# Shaping a minibinder against an mRNA interferase

The starting design is an 81-residue minibinder with three helices, set against an mRNA interferase from Dubosiella newyorkensis.

Target sequence: MNMGYNQGDIVWADFGPVRGHEQDGRRPALIISNHLLNQTGMYSVCPISTTTRRYPTYIELDGRTTTQGVIMADQNRTVNLARRNARKIEECPLDILEEVIRTIDELHAIL

Starting design: HRLTRRERRLREARLRSLVFKVIRIGRREARRALARNPEMSIPEAEAVIKRAARAAFAERLDPYSPDDQRILREFLDWFLQ

A model of the two together, with the target as the first chain:
């Protein structure tokens, strides 16, 4: 039984110390790690932002999801989601997930 | 409104792919340069990458519209600054 999250899930989670009265401190993030990492309770994620800033590493969600904005492929981090009040929102389309991971791979290519 | 969000994403994916392709060509040239000069520093190898990627980029712009070429130049400049 999978008691956690899977690659391609878009989750709400608490990132950073955000306790403004009008803010819930939560933002969506795309899980890019697969079962090999996820089974440990750690997840590699890319935050999703509604920023209008345009960098070539930002991959836009395209209307097939209720979540809106860009996936920031250059800002992936590994986190323990159990400590972050995570909840699954939906699944990211596979082609978008592949583009995010391809972009991350290019940023890590050896010389 | 001329493009849907999906069409815009696919356009940007295609443009990003070209930018990554020319950077990969640059990395190939830097590996050849390092083989010829094993004492080359990382900054020197990066300079080879940038020069070779820009040359490969210039050879490949003709099929793209003027608007796409502008976006491609912005993406390449962002990576090679």
């Amino acid at each position: 039984m999978n008691m956690g999250y899977n690659q391609g899930d878009i989750v709400w989670a608490d990132f950073g110390p955000v306790r403004g009265h009008e803010q819930d401190g939560r933002r969506p993030a795309l899980i890019i790690s697969n079962h090999l990492l996820n089974q440990t309770g750690m997840y590699s994620v890319c935050p999703i932002s509604t920023t209008t800033r345009r960098y070539p590493t930002y991959i836009e969600l395209d209307g097939r999801t209720t979540t809106q904005g860009v996936i920031m492929a250059d800002q992936n981090r590994t986190v323990n989601l159990a400590r972050r009040n995570a909840r699954k929102i939906e699944e990211c389309p596979l082609d978008i997930l592949e583009e995010v991971i391809r972009t991350i791979d290019e940023l890590h290519a050896i010389l | 409104h001329r493009l849907t969000r999906r069409e815009r994403r696919l356009r940007e994916a295609r443009l990003r792919s070209l930018v990554f392709k020319v950077i990969r060509i640059g990395r190939r040239e830097a590996r050849r340069a390092l083989a010829r000069n094993p004492e080359m520093s990382i900054p020197e190898a990066e300079a080879v990458i940038k020069r070779a990627a820009r040359a490969a980029f210039a050879e490949r712009l003709d099929p793209y519209s003027p608007d796409d070429q502008r976006i491609l130049r912005e993406f390449l400049d962002w990576f090679l600054q």

Helix 1 lays arginines along an acidic stretch of the target. Binder R8 pairs with target E60, R9 with D62 and D95, R16 with E99, and both R24 and R27 with E106. Helix 2 touches target L111. On helix 3, binder F75, W78 and F79 gather around the target loop of Y55, P56 and T57.

All structures and changes in binding here are computed predictions, not measurements. Each variant makes swaps in the working design, the best binder so far.

## The E106 patch and the P56 loop

Does R27Y with F75Y give stronger predicted binding than the starting design?

Result: No, predicted binding weakens. Binder Y27 still touches target L111 but cannot replace arginine's salt bridge to target E106, while Y75 keeps its ring against target P56. The lost charge pair is a plausible cause, though the swaps are not tested separately.

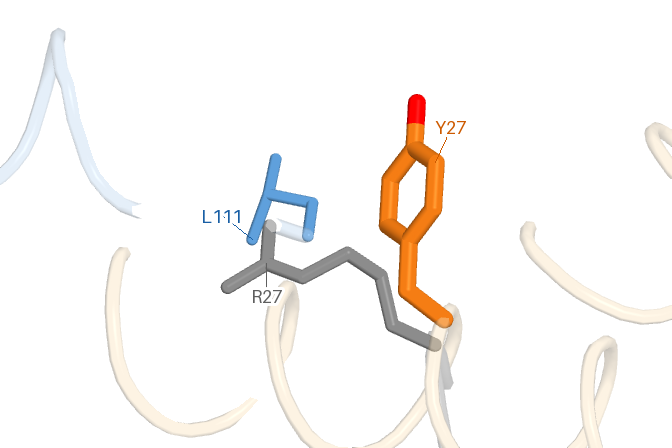
R27Y beside target L111, with the old binder laid onto the new pose, the old side chain gray, the new one orange and the target blue. These views use one predicted model apiece and draw its polar contacts as dashes; only those that persist from model to model count as bonds in the text.

Good or bad for predicted binding: R27K with F79A?

Result: Very bad. The binder has no reliable placement, so its new contacts are unknown. Alanine removes the ring that lay against target P56 and T57, and lysine, though still positive, may not reach target E106 as arginine does.

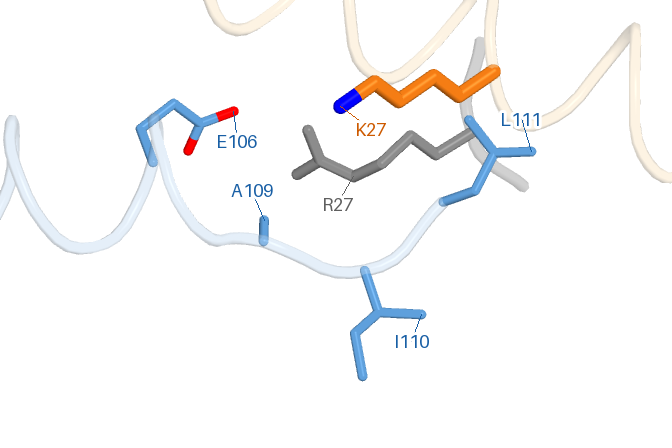
R27K with target E106, A109, I110 and L111.

How does R8L with R24E rate as a change to binding?

Result: Very harmful, by prediction. Both helix 1 positions let go of the target, losing their salt bridges to its E60 and E106. Leucine has no charge to offer, and glutamate is probably repelled by the acid that held arginine.

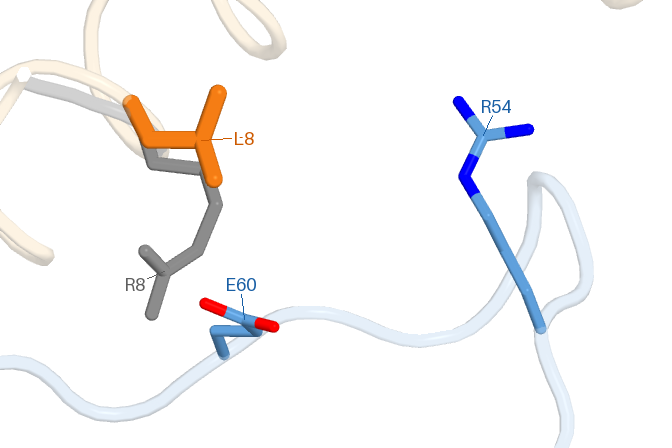
R8L with target R54 and E60.

## The D62 patch and contacts farther along

Which is predicted to bind more tightly, the variant with R9I and W78L or the working design?

Result: The working design, by far. Binder I9 touches target E60 and D62 but gives up the salt bridges to D62 and D95 and the contact with I96. Binder L78 reaches only target Y55, where tryptophan also covered P56 and T57. Either loss could matter.

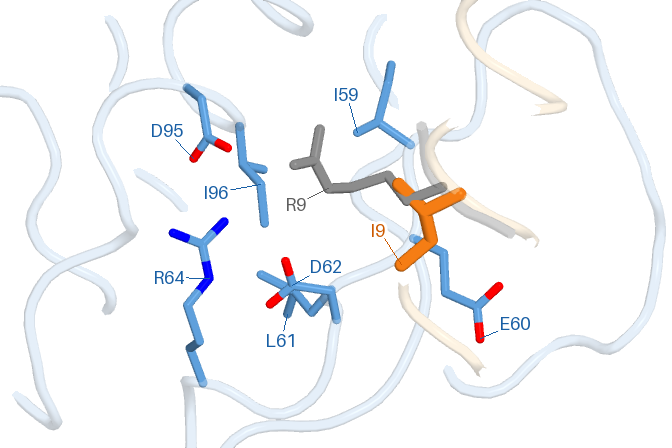
R9I among target E60, D62, D95 and I96.

Does R9I with F75V strengthen predicted binding?

Result: No, it weakens sharply. Binder position 9 again loses its salt bridges, and a new one from binder R6 to target D62 apparently cannot compensate. Binder V75 still meets target P56, although valine offers less surface than a ring.

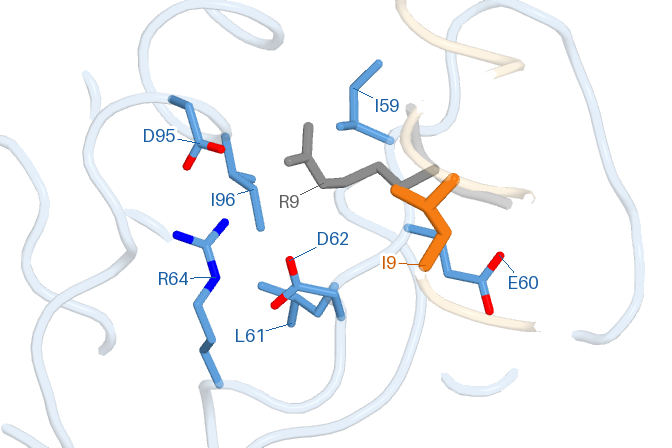
R9I with target I59, D62, R64 and D95.

Is R9L with F79H good or bad for predicted binding?

Result: Bad, by a wide margin. No dependable bound arrangement emerges. Leucine cannot pair with target D62 and D95, and the smaller, more polar histidine may suit target P56 and T57 less well than phenylalanine.

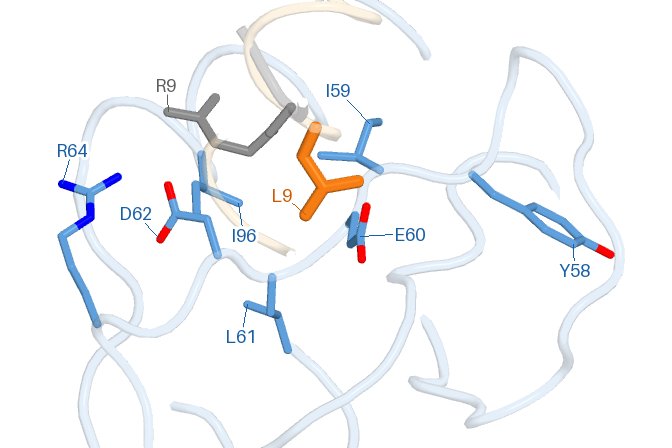
R9L near target I59, D62 and I96, with the variant laid onto the earlier design's pose.

How does R5Q with R27K rate for binding?

Result: Severely harmful, the prediction suggests. Binder R5 previously rested on target D62, and R27 on target E106 and L111; now the whole placement is uncertain. Both variants containing R27K fare badly, hinting that charge alone is insufficient there, but each carries another swap.

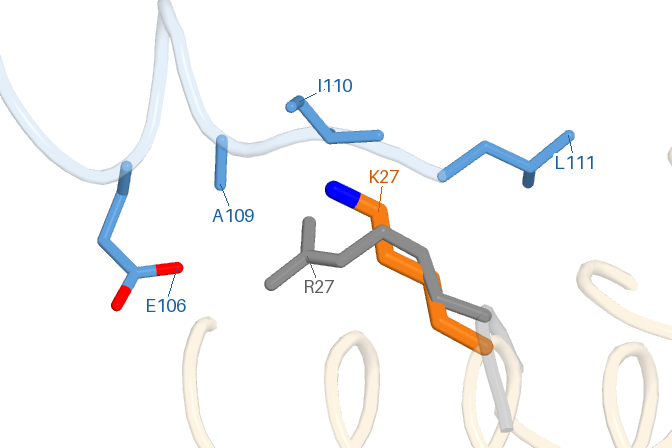
R27K beside target E106 and L111.

Which has the tighter modelled binding, the variant with R5K and R9Y or the working design?

Result: Neither; they look equivalent, and the swaps are not kept. Binder K5 stays against target D62. Binder Y9 loses the salt bridges but lies against target I59, D62 and I96 and hydrogen-bonds to the D95 backbone. Meanwhile, binder R6 takes up salt bridges to target D62 and D95. These gains may offset the loss of arginine.

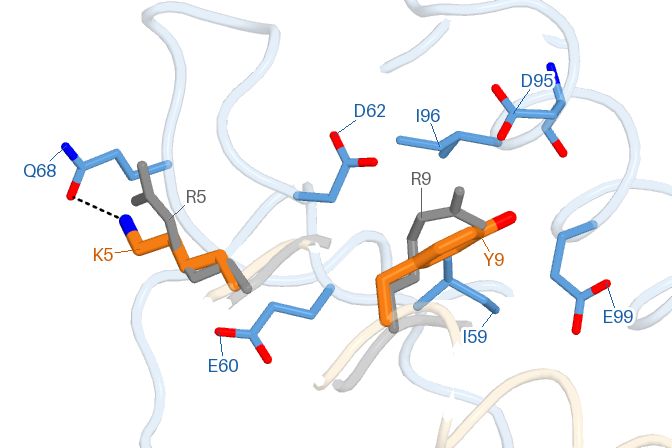
R9Y and R5K with target I59, D62, D95 and I96.

## The middle of helix 1

Does F20K with W78I bring stronger predicted binding?

Result: No, it is far weaker, and the binder's position cannot be trusted. Binder F20 had covered target T103 and E106, and W78 the target's P56 loop. Removing both rings probably strips away close packing on helices 1 and 3 together.

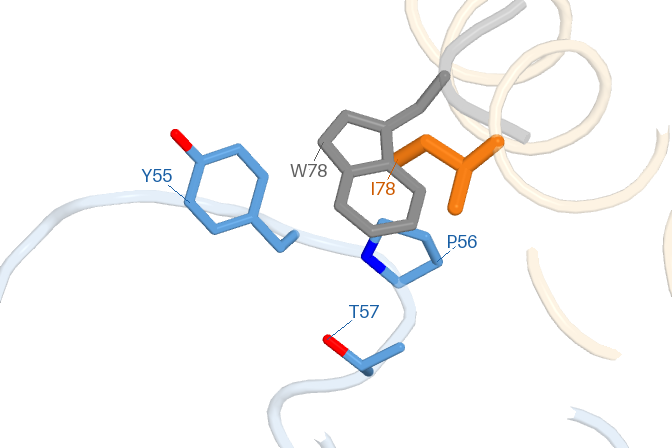
W78I with target Y55, P56 and T57.

Good or bad for modelled binding: R5K with R16W?

Result: Very bad. No convincing complex is predicted. Binder R16 had paired with target E99 while hydrogen-bonding to the backbone of target P56 and Y58, a combination tryptophan cannot reproduce. Since R5K is tolerated alongside R9Y, R16W is the likelier cause.

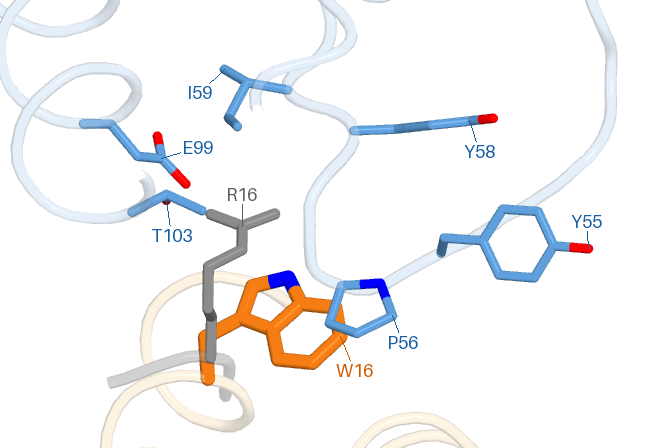
R16W among target P56, Y58 and E99.

How does F20L with R24P rate as a modification?

Result: Most likely very harmful to predicted binding. The new contacts cannot be read reliably. Leucine removes the ring beside target T103, while proline forfeits the salt bridge to target E106 and, lacking a backbone NH, may distort helix 1.

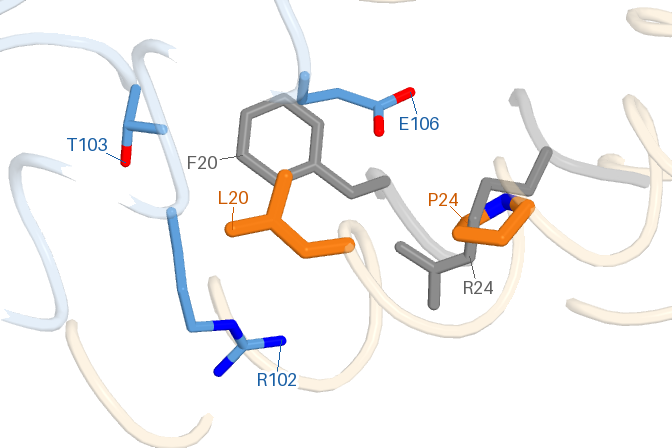
F20L and R24P with target R102, T103 and E106.

## Helix 3 beside target R54 and P56

Which is expected to bind more tightly, the variant with V48I and F75W or the working design?

Result: The variant, which becomes the working design with both swaps. Binder W75 keeps the contact with target P56 and adds a hydrogen bond to the target's R54 backbone, presumably through the ring NH that phenylalanine lacks. Position 48 on helix 2 makes no lasting target contact before or after, but could contribute through the binder's own packing.

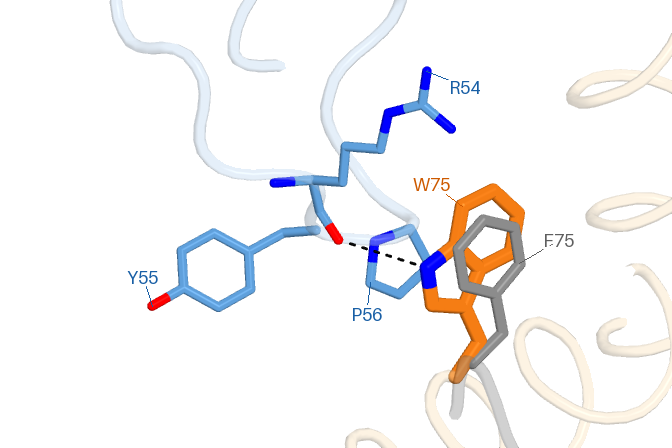
F75W with target R54, Y55 and P56.

Does R6D with W75N improve on the working design's predicted binding?

Result: No, it falls steeply. Binder D6 gains a hydrogen bond to the target's G63 backbone but puts negative charge beside target D62. Binder N75 still touches target P56 but loses the bond to the R54 backbone. The salt bridge from binder E12 to target R54 also disappears.

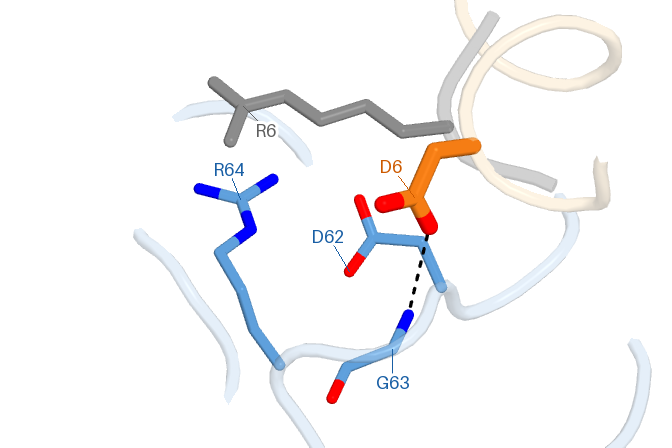
R6D with target D62, G63 and R64.

Is R24L with W75Y good or bad for predicted binding?

Result: Very bad. Binder L24 no longer engages target E106, and Y75 stays on target P56 without tryptophan's backbone hydrogen bond. Binder W78 also slips off target Y55, so the damage may be spread across both helices.

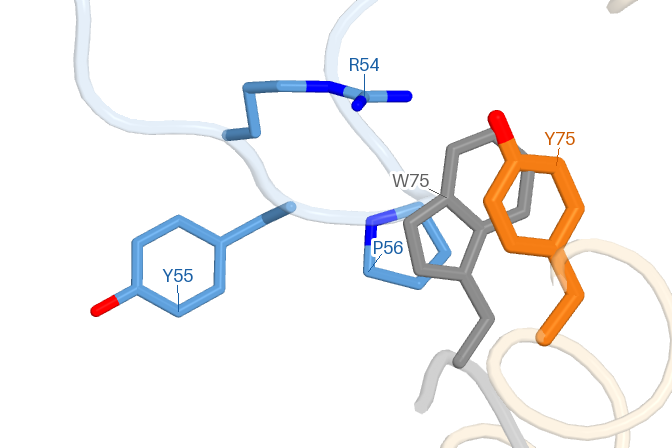
W75Y with target R54, Y55 and P56.

## Helix 2 and the aromatic cluster

How does I49V with S65T rate for binding?

Result: Beneficial, by prediction, and both swaps join the working design. Binder position 49 only grazes target L111 with either side chain, and binder loop position 65 has no consistent target contact. A hydrogen bond from binder R31 to the target's L111 backbone is even lost. The contacts do not explain this gain.

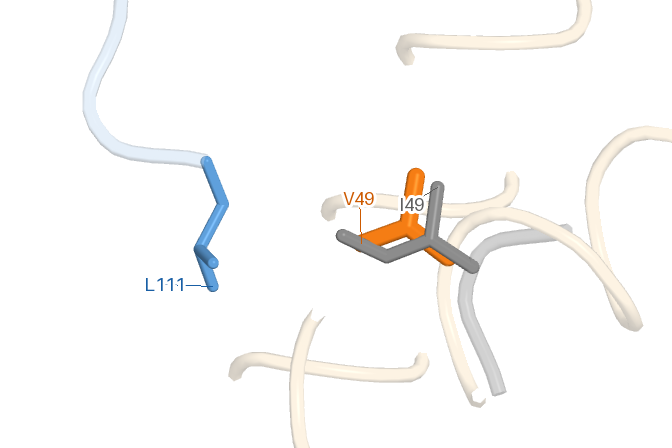
I49V beside target L111.

Which binds more tightly in the prediction, the variant with S17G and W78F or the working design?

Result: Neither; they come out about level, and the working design stays. Binder position 17 has no regular target partner either way. Binder F78 loses target T57 but retains Y55 and P56, suggesting that a smaller aromatic ring can do much of tryptophan's job.

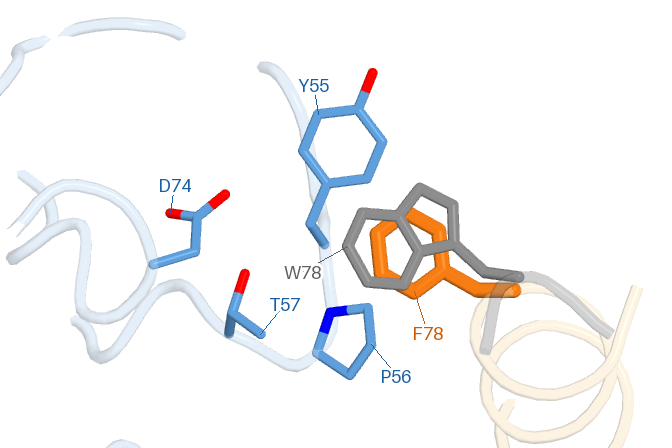
W78F with target Y55, P56 and T57.

Does A45V with W75L lead to stronger predicted binding?

Result: No, it weakens greatly. Binder V45 still meets target L111 and L75 still meets target P56, so the local contacts explain little. Farther away, binder R16 loses its hold on target I59 and the Y58 backbone. Added bulk at 45 or the missing ring at 75 may shift how the binder sits.

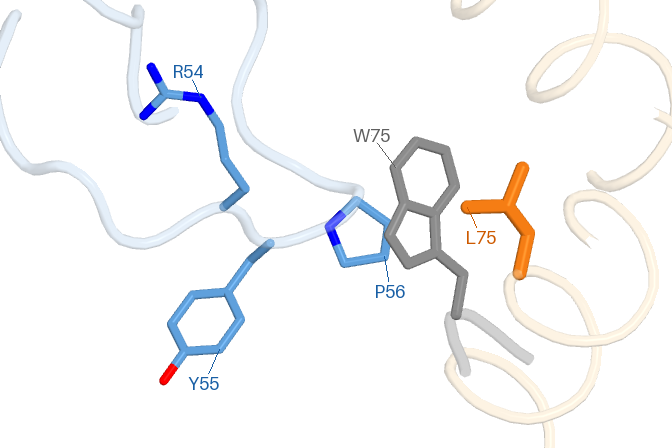
W75L with target R54, Y55 and P56.

## The whole interface

The best design overall carries V48I, I49V, S65T and F75W, and is predicted to bind far better than the start.

Final design: HRLTRRERRLREARLRSLVFKVIRIGRREARRALARNPEMSIPEAEAIVKRAARAAFAERLDPYTPDDQRILREWLDWFLQ

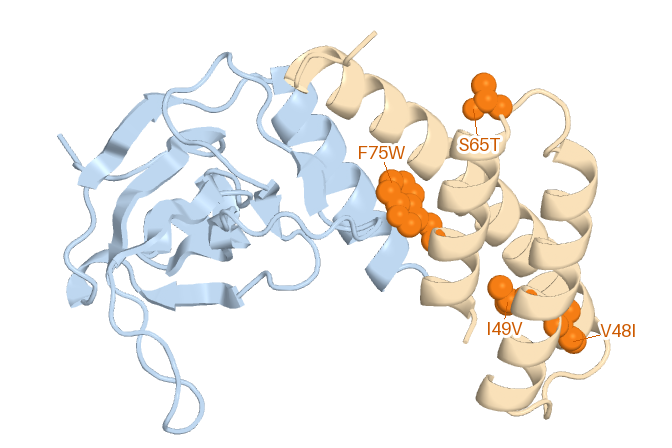
The final complex, with the target pale blue, the binder pale orange and side chains that differ from the start as orange spheres.

Because the swaps come in pairs, preferences at single positions are inferences. On helix 1, the predictions favor long, positive side chains facing the target's acids: binder R8 at target E60, R9 at D62 and D95, R16 at E99 and the nearby backbone, and R24 and R27 at E106. Tyrosine is tolerated at binder position 9 in a variant where R6 takes over the charge pairing. Binder F20 supplies a ring against target T103 and E106.

Around the target's P56 loop, the predictions favor aromatic binder residues: tryptophan at 75, tryptophan or phenylalanine at 78, and phenylalanine at 79. The hydrogen bond from binder W75 is absent from the final model, so its broad ring may matter more than that bond. Beside target L111, the best design keeps a small alanine at binder position 45.

The predictions argue against replacing the helix 1 arginines with aliphatic or acidic residues, assuming lysine can stand in for binder R27, putting tryptophan at 16 or proline at 24, and trading the helix 3 rings for small or aliphatic side chains.